# A minibinder for the CinA C-terminal domain

The surface covered by the binder was an exposed β-strand edge and its neighbouring helix on a CinA C-terminal domain-containing protein from Actinomycetes. All structures and binding effects described here were predicted by computation, and none was measured.

Target sequence: MTAAAEVVAGLKARGETVATAESLTAGLVAVEITTVPGSSAVLRGGLIVYATELKTSLAGVDAALLAAHGAVHPEVARQLAEGARERCGATWGLGLTGVAGPDPQDGVAPGTVHIGLSGPSGSTVRTITVGGDRREVRHAAAATALDLLRDHLKIPIG

Starting binder: FFSYYYYFEERDGDPYLVIIIVARDKDGKPVFEEIITIINDYGEDYDDLIYEILERFLDSFRRLQ

In silico complex, binder last:
Amino acid sequence: MTAAAEVVAGLKARGETVATAESLTAGLVAVEITTVPGSSAVLRGGLIVYATELKTSLAGVDAALLAAHGAVHPEVARQLAEGARERCGATWGLGLTGVAGPDPQDGVAPGTVHIGLSGPSGSTVRTITVGGDRREVRHAAAATALDLLRDHLKIPIG
Amino acid sequence: FFSYYYYFEERDGDPYLVIIIVARDKDGKPVFEEIITIINDYGEDYDDLIYEILERFLDSFRRLQ
């Protein structure tokens, strides 16, 4: 069973929902979720916040944080996840920011991805470094986001 | 190899448990990091909670390898 299928099944079993705020993946996480039949019951929607200022205006990321650290930072991913959860009215939010490459961004090497997860009892950020081209980085980022949520659906926290 | 540490912090008067997990390559370079922030409003046994969280993430990390 894929991570996406496990996430949809887990959310259905709990009567819960998810939303996304995606930068480098540009909607790929949401696409992966929608491949699963029945995902309309659990996916609230998502934000594509590709431009840095949209992370604030649409997802509510602290503008001072963005000014001090740039868009590729673990706290930005955490706040993106919170923004997705709050703005879309979901139980869980996933937030993704990183550098798909081939060029670095904001002094951050390509392949660095921060994935935030926000839930009712707290949040987490998982950071990975991916070798490979833009497609491989984006795919690994989306897969990691789904793994992160799946893992938290298995453990009641809070 | 993995290492972890944790600390407590307040956000708007609420206590949070923060757990940081880092995997490094043979040269000591971080290749994986997870920061988990959990509201702690029940006075839970932190050792048991941290252990369950670490086991979950070690399983997940092995599956990514």

The third strand of the 65-residue binder paired with the target's edge, around Ser121 to Thr127, through backbone hydrogen bonds. The binder's helix lay against target residues including Asp151 and Ile155. Each variant was made from, and compared with, the best design so far, called the parent sequence. All mutations were in the binder.

## 1. T37R

Thr37, in the binder's third strand, formed a backbone hydrogen bond with target Ser123. Arginine here was predicted to improve binding greatly, and the variant became the parent sequence.

Arg37 kept the same bond. In the binder's helix, Arg63 gained a salt bridge to target Asp147 and Leu64 settled against target Ile128, while Arg56 left target Ile155. The benefit may therefore have come indirectly, from a better-seated helix.

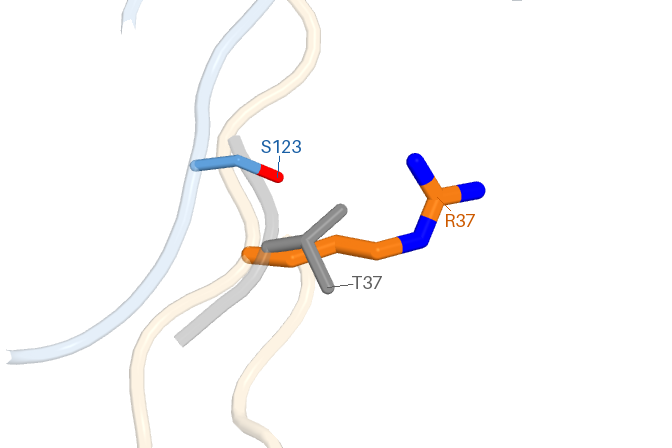
T37R beside target Ser123, with the old side chain gray, the new one orange and target residues blue. Only one of the repeated predictions is pictured each time, with dashes for its possible hydrogen bonds; the discussion ignores those that don't recur across predictions.

## 2. E33Q

Binder Glu33 paired with target Thr127, backbone to backbone. With glutamine, predicted affinity decreased sharply, and no reliable bound arrangement emerged. Glutamine has the same backbone groups, so the contacts did not explain the loss.

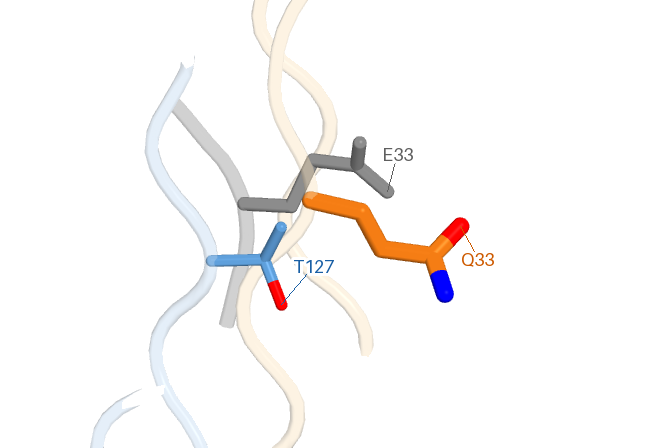
E33Q on the parent's pose, with target Thr127.

## 3. E34D

Glu34, next along the binder strand, hydrogen-bonded to target Thr124 and His152, and both packed against and formed a salt bridge with target Arg126. Shortening it to aspartate was expected to hurt badly.

The complex could not be modelled with confidence. Aspartate keeps the charge but is one carbon shorter, and in this parent it may not have reached all three partners.

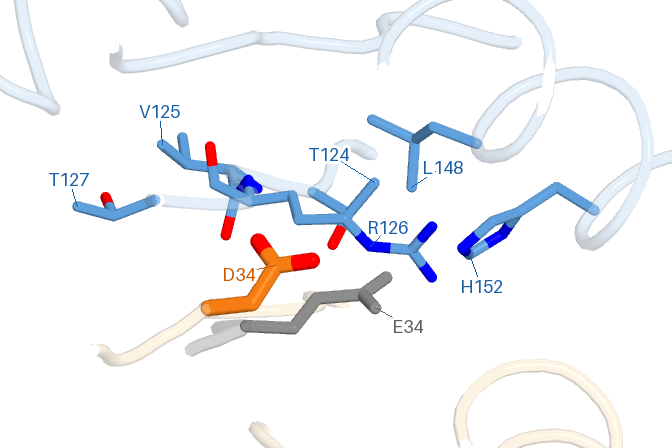
E34D on the parent's pose, near target Thr124, Arg126 and His152.

## 4. P30I and E34D

This variant combined isoleucine at Pro30, a binder loop residue that grazed target Thr129, with aspartate at Glu34, the partner of target Thr124, Arg126 and His152. The pair was predicted to be very harmful.

Asp34 kept the salt bridge but lost both hydrogen bonds, and Ile30 added no contact. Binder Ile35, Ile36 and Leu64 also lost contacts, although Leu49 reached target Ile157. The interface appeared to have loosened, but the blame could not be divided.

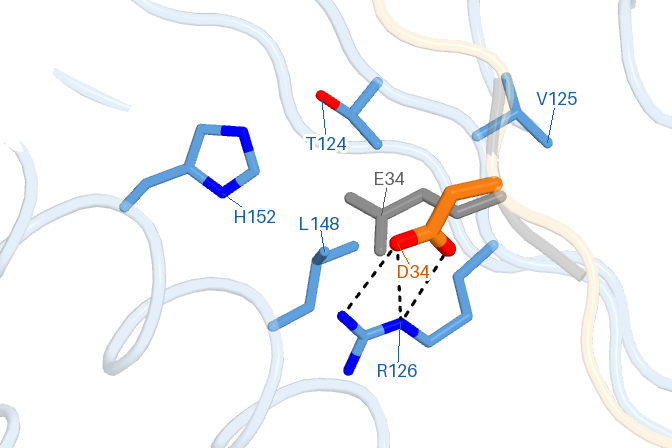
E34D near target Thr124, Arg126 and His152.

## 5. F32D

Phe32, on the binder's pairing strand, rested against target Arg126 and Ile128. Aspartate was predicted to impair binding severely, and the binder's placement became uncertain. A nearby arginine might seem to invite an acid, but the carbon surfaces of these two target residues probably needed nonpolar cover.

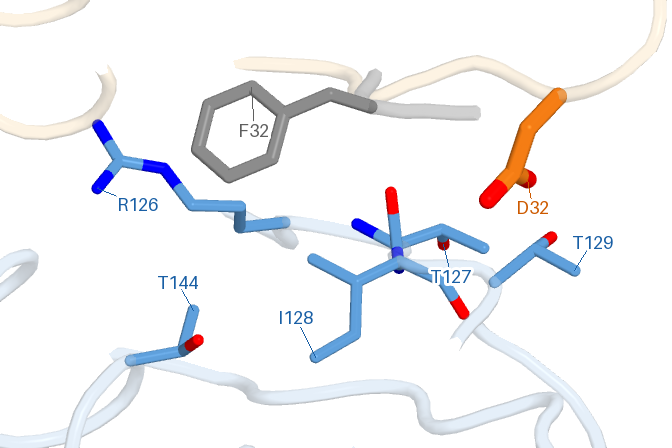
F32D on the parent's pose, near target Arg126, Ile128 and Thr144.

## 6. S60A

From the binder's helix, Ser60 hydrogen-bonded to target Arg126 and Asp151. Predicted affinity fell steeply with alanine, and no dependable complex was obtained. Alanine lacks only the hydroxyl, which suggested that this small group, able to donate and accept hydrogen bonds, was an important link between the two charged residues.

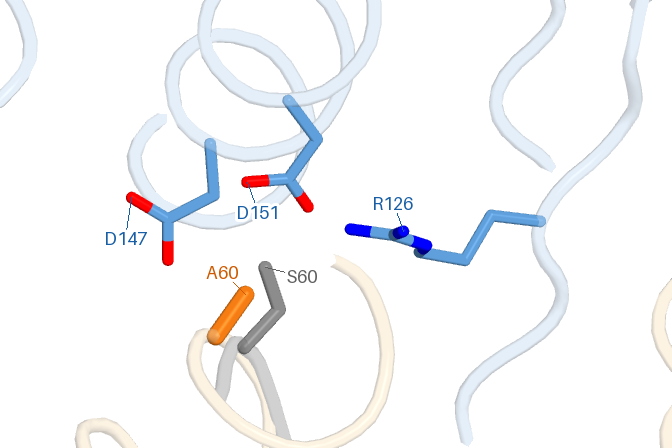
S60A on the parent's pose, with target Arg126, Asp147 and Asp151.

## 7. P30I

Here binder Pro30, which only brushed target Thr129, became isoleucine on its own. The mutation was expected to hurt considerably.

Ile30 touched the target just as lightly, so the contacts offered no explanation. Proline restricts the backbone and may have held the loop in shape ahead of the pairing strand.

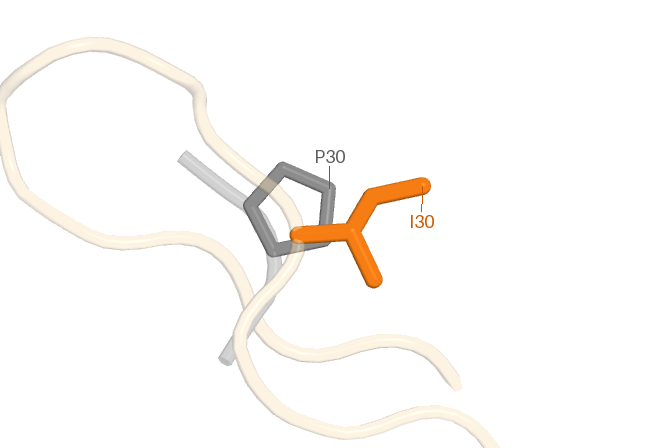
P30I, with no target residue close enough to draw.

## 8. F32E

Glutamate was tried in place of binder Phe32, which covered target Arg126 and Ile128. A large decrease in affinity was predicted, with no trustworthy binding geometry. The extra carbon did not rescue the acid, pointing to charge or polarity rather than length as the problem.

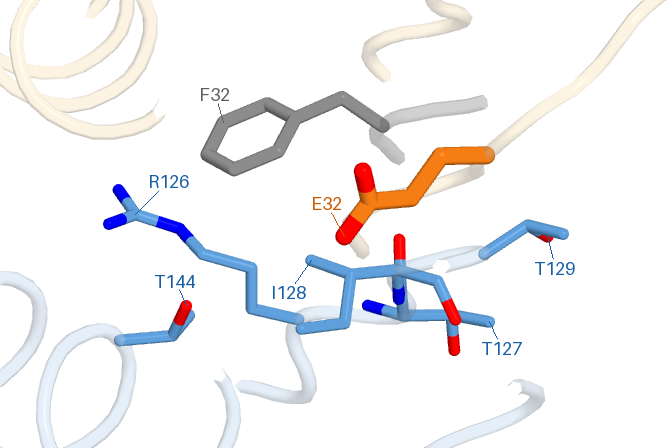
F32E on the parent's pose, near target Arg126, Ile128 and Thr144.

## 9. F32M

Methionine next replaced the Phe32 ring lying on target Arg126 and Ile128. It was predicted to be helpful, and this variant became the parent sequence.

Met32 retained both contacts, and a flexible nonpolar chain may have fitted them more closely than a rigid ring. Binder Arg11 also moved away from the like charge of target Arg78.

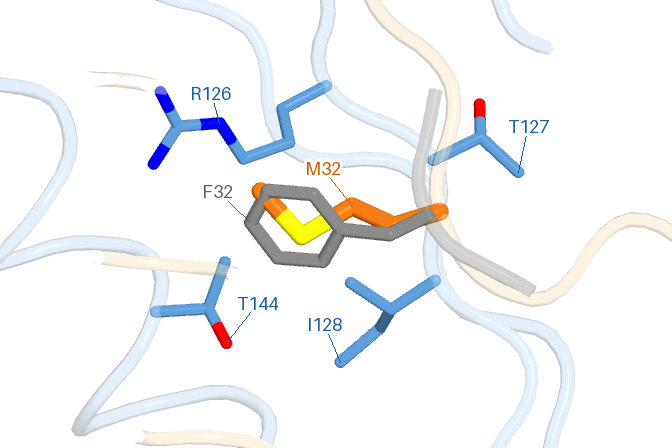
F32M with target Arg126, Thr127, Ile128 and Thr144.

## 10. E34A and L64A

Two binder residues were cut back to alanine: Glu34, which bonded to target Thr124 and Arg126, and the helix residue Leu64, which packed against target Ile128 and Val130. Together the mutations were predicted to impair binding greatly.

No convincing complex remained. Losing either a salt bridge or a hydrophobic contact could have been costly, and this variant did not separate the two.

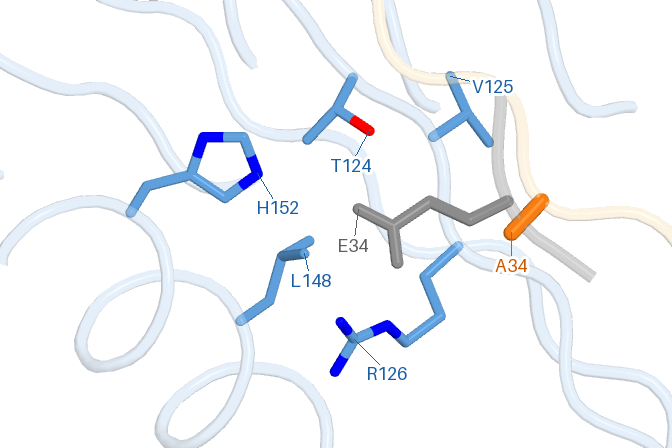
E34A on the parent's pose, near target Thr124, Arg126 and His152.

## 11. Y16F

Tyr16, in the binder's second strand, had no consistent contact with the target. Phenylalanine was predicted to be harmless but no improvement, so the parent sequence was retained. Phe16 made no lasting contact either, suggesting that the hydroxyl mattered little.

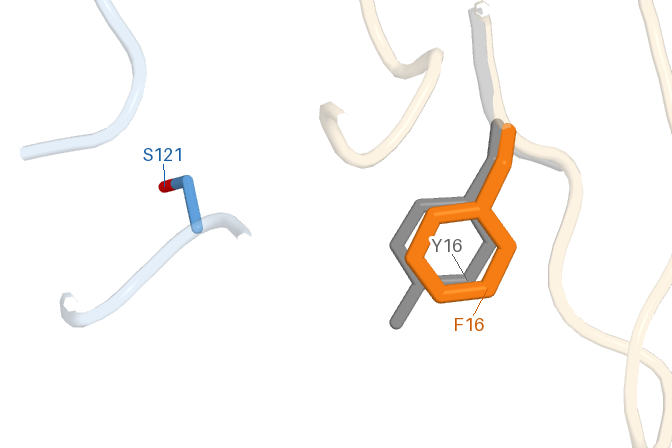
Y16F with target Ser121.

## 12. E34Y and S60E

Tyrosine replaced binder Glu34, the partner of target Thr124 and Arg126, while glutamate replaced binder Ser60, the partner of target Arg126 and Asp151. Predicted affinity decreased greatly, and the binder found no well-defined position.

Tyrosine could not supply the salt bridge, and Glu60 would have brought bulk and negative charge beside target Asp151. Either might have been responsible.

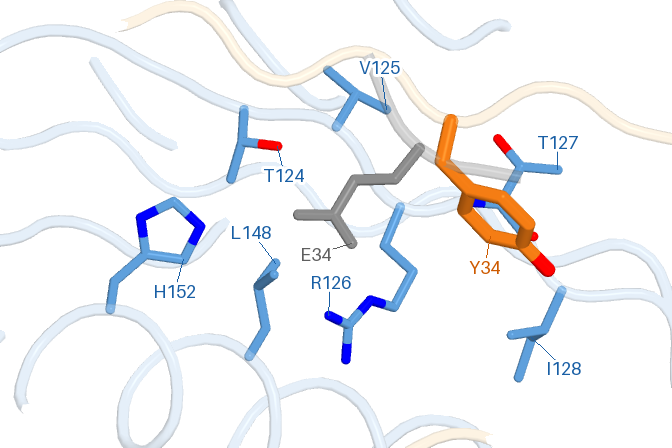
E34Y on the parent's pose, near target Thr124, Arg126 and His152.

## 13. I36V

Ile36 of the binder's pairing strand packed against target Thr124. Valine, one methyl group smaller, was expected to hurt.

Val36 only skimmed target Ser123 and Thr124. Binder Glu34 and Ile35 lost their hydrogen bonds to Thr124, and binder Arg11 and Arg37 came close to target Arg78. The larger side chain had probably helped to keep the strand seated.

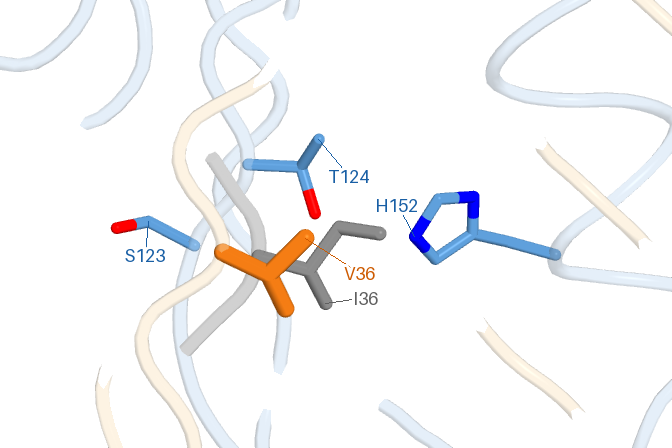
I36V with target Ser123, Thr124 and His152.

## 14. M32Y

Binder Met32, lying against target Arg126 and Ile128, was exchanged for tyrosine. The prediction was a severe impairment of binding, with the docked position left unresolved. Phenylalanine had been accommodated here, so the added hydroxyl was the likely difficulty, through either its polarity or its extra length.

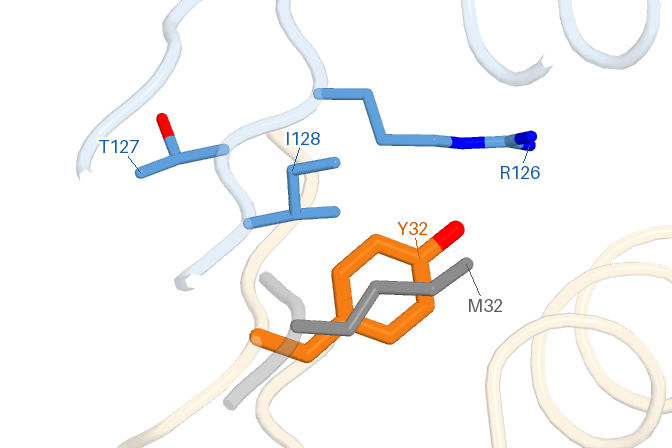
M32Y with target Arg126, Thr127 and Ile128.

## 15. F57G

Phe57, in the binder's helix, made only slight contact with target Arg126 in this parent. Glycine was predicted to be harmful.

Gly57 lay loosely near target Asp151 and Ile155. Binder Val31 lost its backbone bond to target Thr129, and binder Arg56 and Leu64 lost packing contacts, although Leu49 gained one. Glycine tends to destabilize helices, and the missing ring may have supported the binder's own fold.

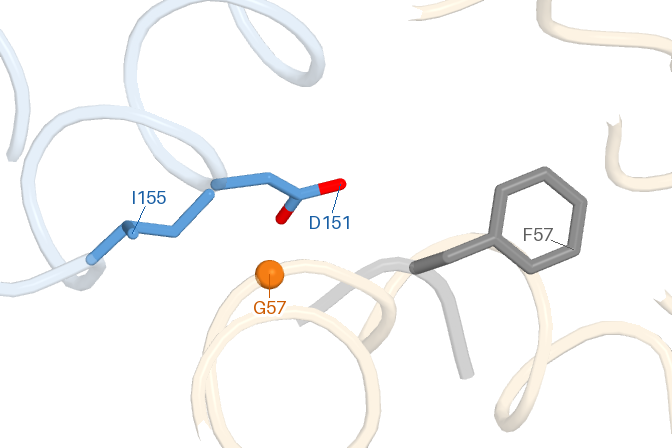
F57G with target Asp151 and Ile155, the old binder laid onto the new pose.

## 16. R56L

Arg56 of the binder's helix packed against target Asp151, close to the like charge of target Lys154. Leucine left predicted affinity about the same and was not carried forward.

Leu56 packed against both residues. Relief of the repulsion may have been offset by losing a positive charge near the aspartate.

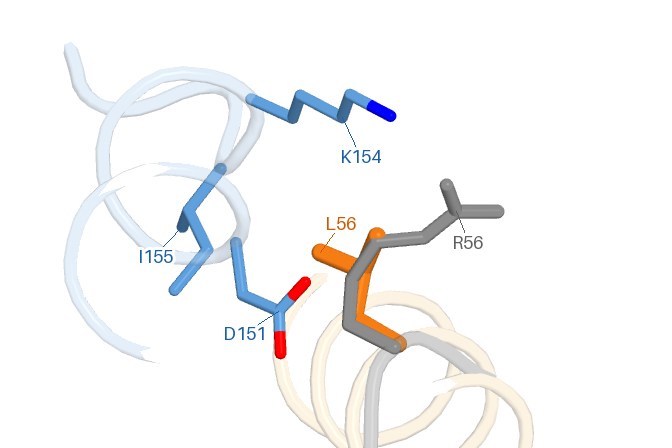
R56L with target Asp151, Lys154 and Ile155.

## 17. V31L and E34D

Leucine replaced binder Val31, whose backbone paired with target Thr129, and aspartate replaced binder Glu34, which bonded to target Thr124 and Arg126. Predicted affinity increased, and both mutations entered the parent sequence.

Leu31 kept the backbone bond. Asp34 kept the salt bridge and packed against Thr124 instead of hydrogen-bonding to it. Binder Leu49 reached target Ile157, while Ile35 and Ile53 each lost a contact. Much of this had also happened in variant 4, so the contacts did not explain the gain. Leu31, or the Met32 acquired since, may have made aspartate acceptable, but V31L was never tried alone.

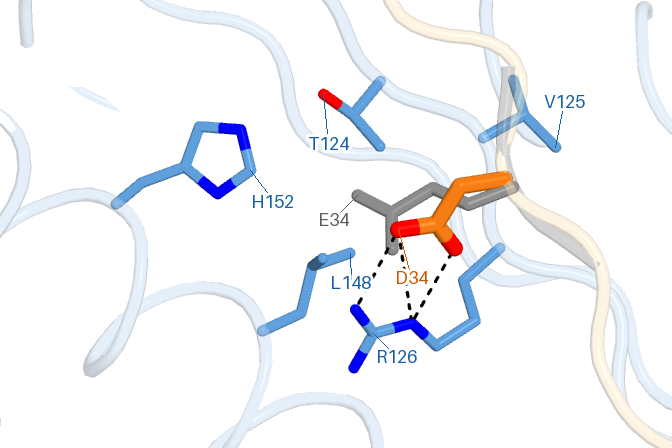
E34D near target Thr124, Arg126 and His152.

## 18. I38R

Ile38, in the binder's pairing strand, packed against target Ile157. Arginine was expected to hurt a great deal, and it gave no credible bound structure. A long, charged side chain was probably a poor match for this hydrophobic contact.

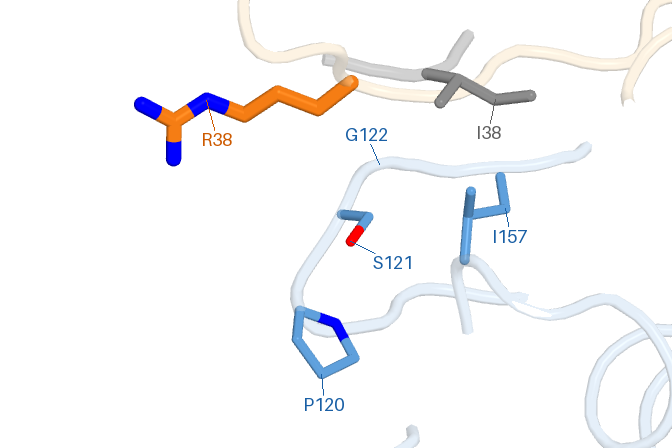
I38R on the parent's pose, with target Pro120, Ser121, Gly122 and Ile157.

## 19. F1G

Phe1 began the binder's first strand and had no persistent contact with the target. With glycine, predicted affinity dropped sharply and the complex became uncertain. Interface contacts could not account for this, though the ring may have helped the binder to fold.

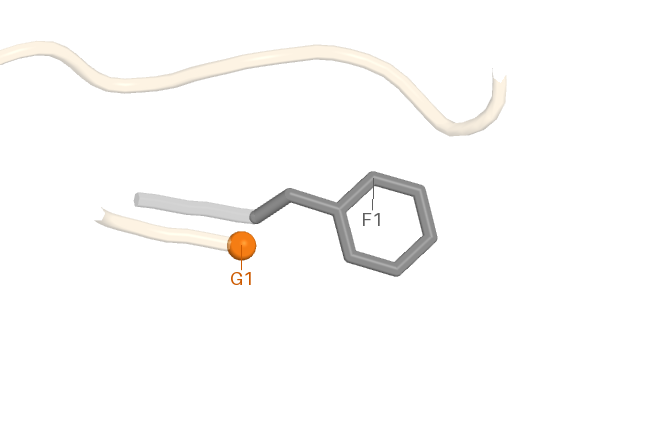
F1G on the parent's pose, with no target residue close enough to draw.

## What the predictions favored

The best design was variant 17, carrying V31L, F32M, E34D and T37R. Its interface was modelled with confidence, and it was predicted to bind far better than the starting binder.

Final binder: FFSYYYYFEERDGDPYLVIIIVARDKDGKPLMEDIIRIINDYGEDYDDLIYEILERFLDSFRRLQ

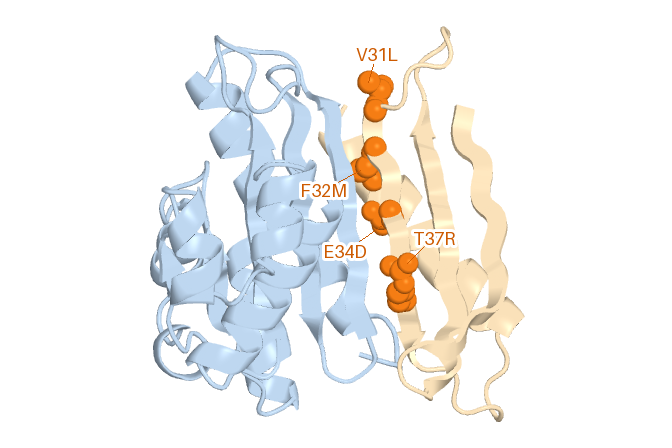
The final complex, with the target pale blue, the binder pale orange and side chains that differ from the start as orange spheres.

The predictions favored a binder that extended the target's sheet, with binder positions 31, 33, 35, 37 and 39 pairing with target Thr129, Thr127, Val125, Ser123 and Ser121. Side chains mattered even there, with glutamate preferred to glutamine at 33 and arginine to threonine at 37.

The intervening binder positions read the target's surface. Position 32 suited a nonpolar side chain, best of all methionine, against target Arg126 and Ile128. Position 34 favored an acid facing Arg126, with aspartate succeeding only alongside Leu31 and Met32. Isoleucine suited positions 36 and 38, against target Thr124 and Ile157. In the binder's helix, the Ser60 hydroxyl linked target Arg126 and Asp151, Arg63 formed salt bridges with target Asp147 and Asp151, and Leu64 covered target Ile128 and Val130.

The predictions argued against acids or tyrosine at binder position 32, a smaller residue at 36, arginine at 38 and loss of the hydroxyl at 60. They also favored keeping binder Phe1, Pro30 and Phe57, which had little direct contact with the target but may have maintained the binder's shape.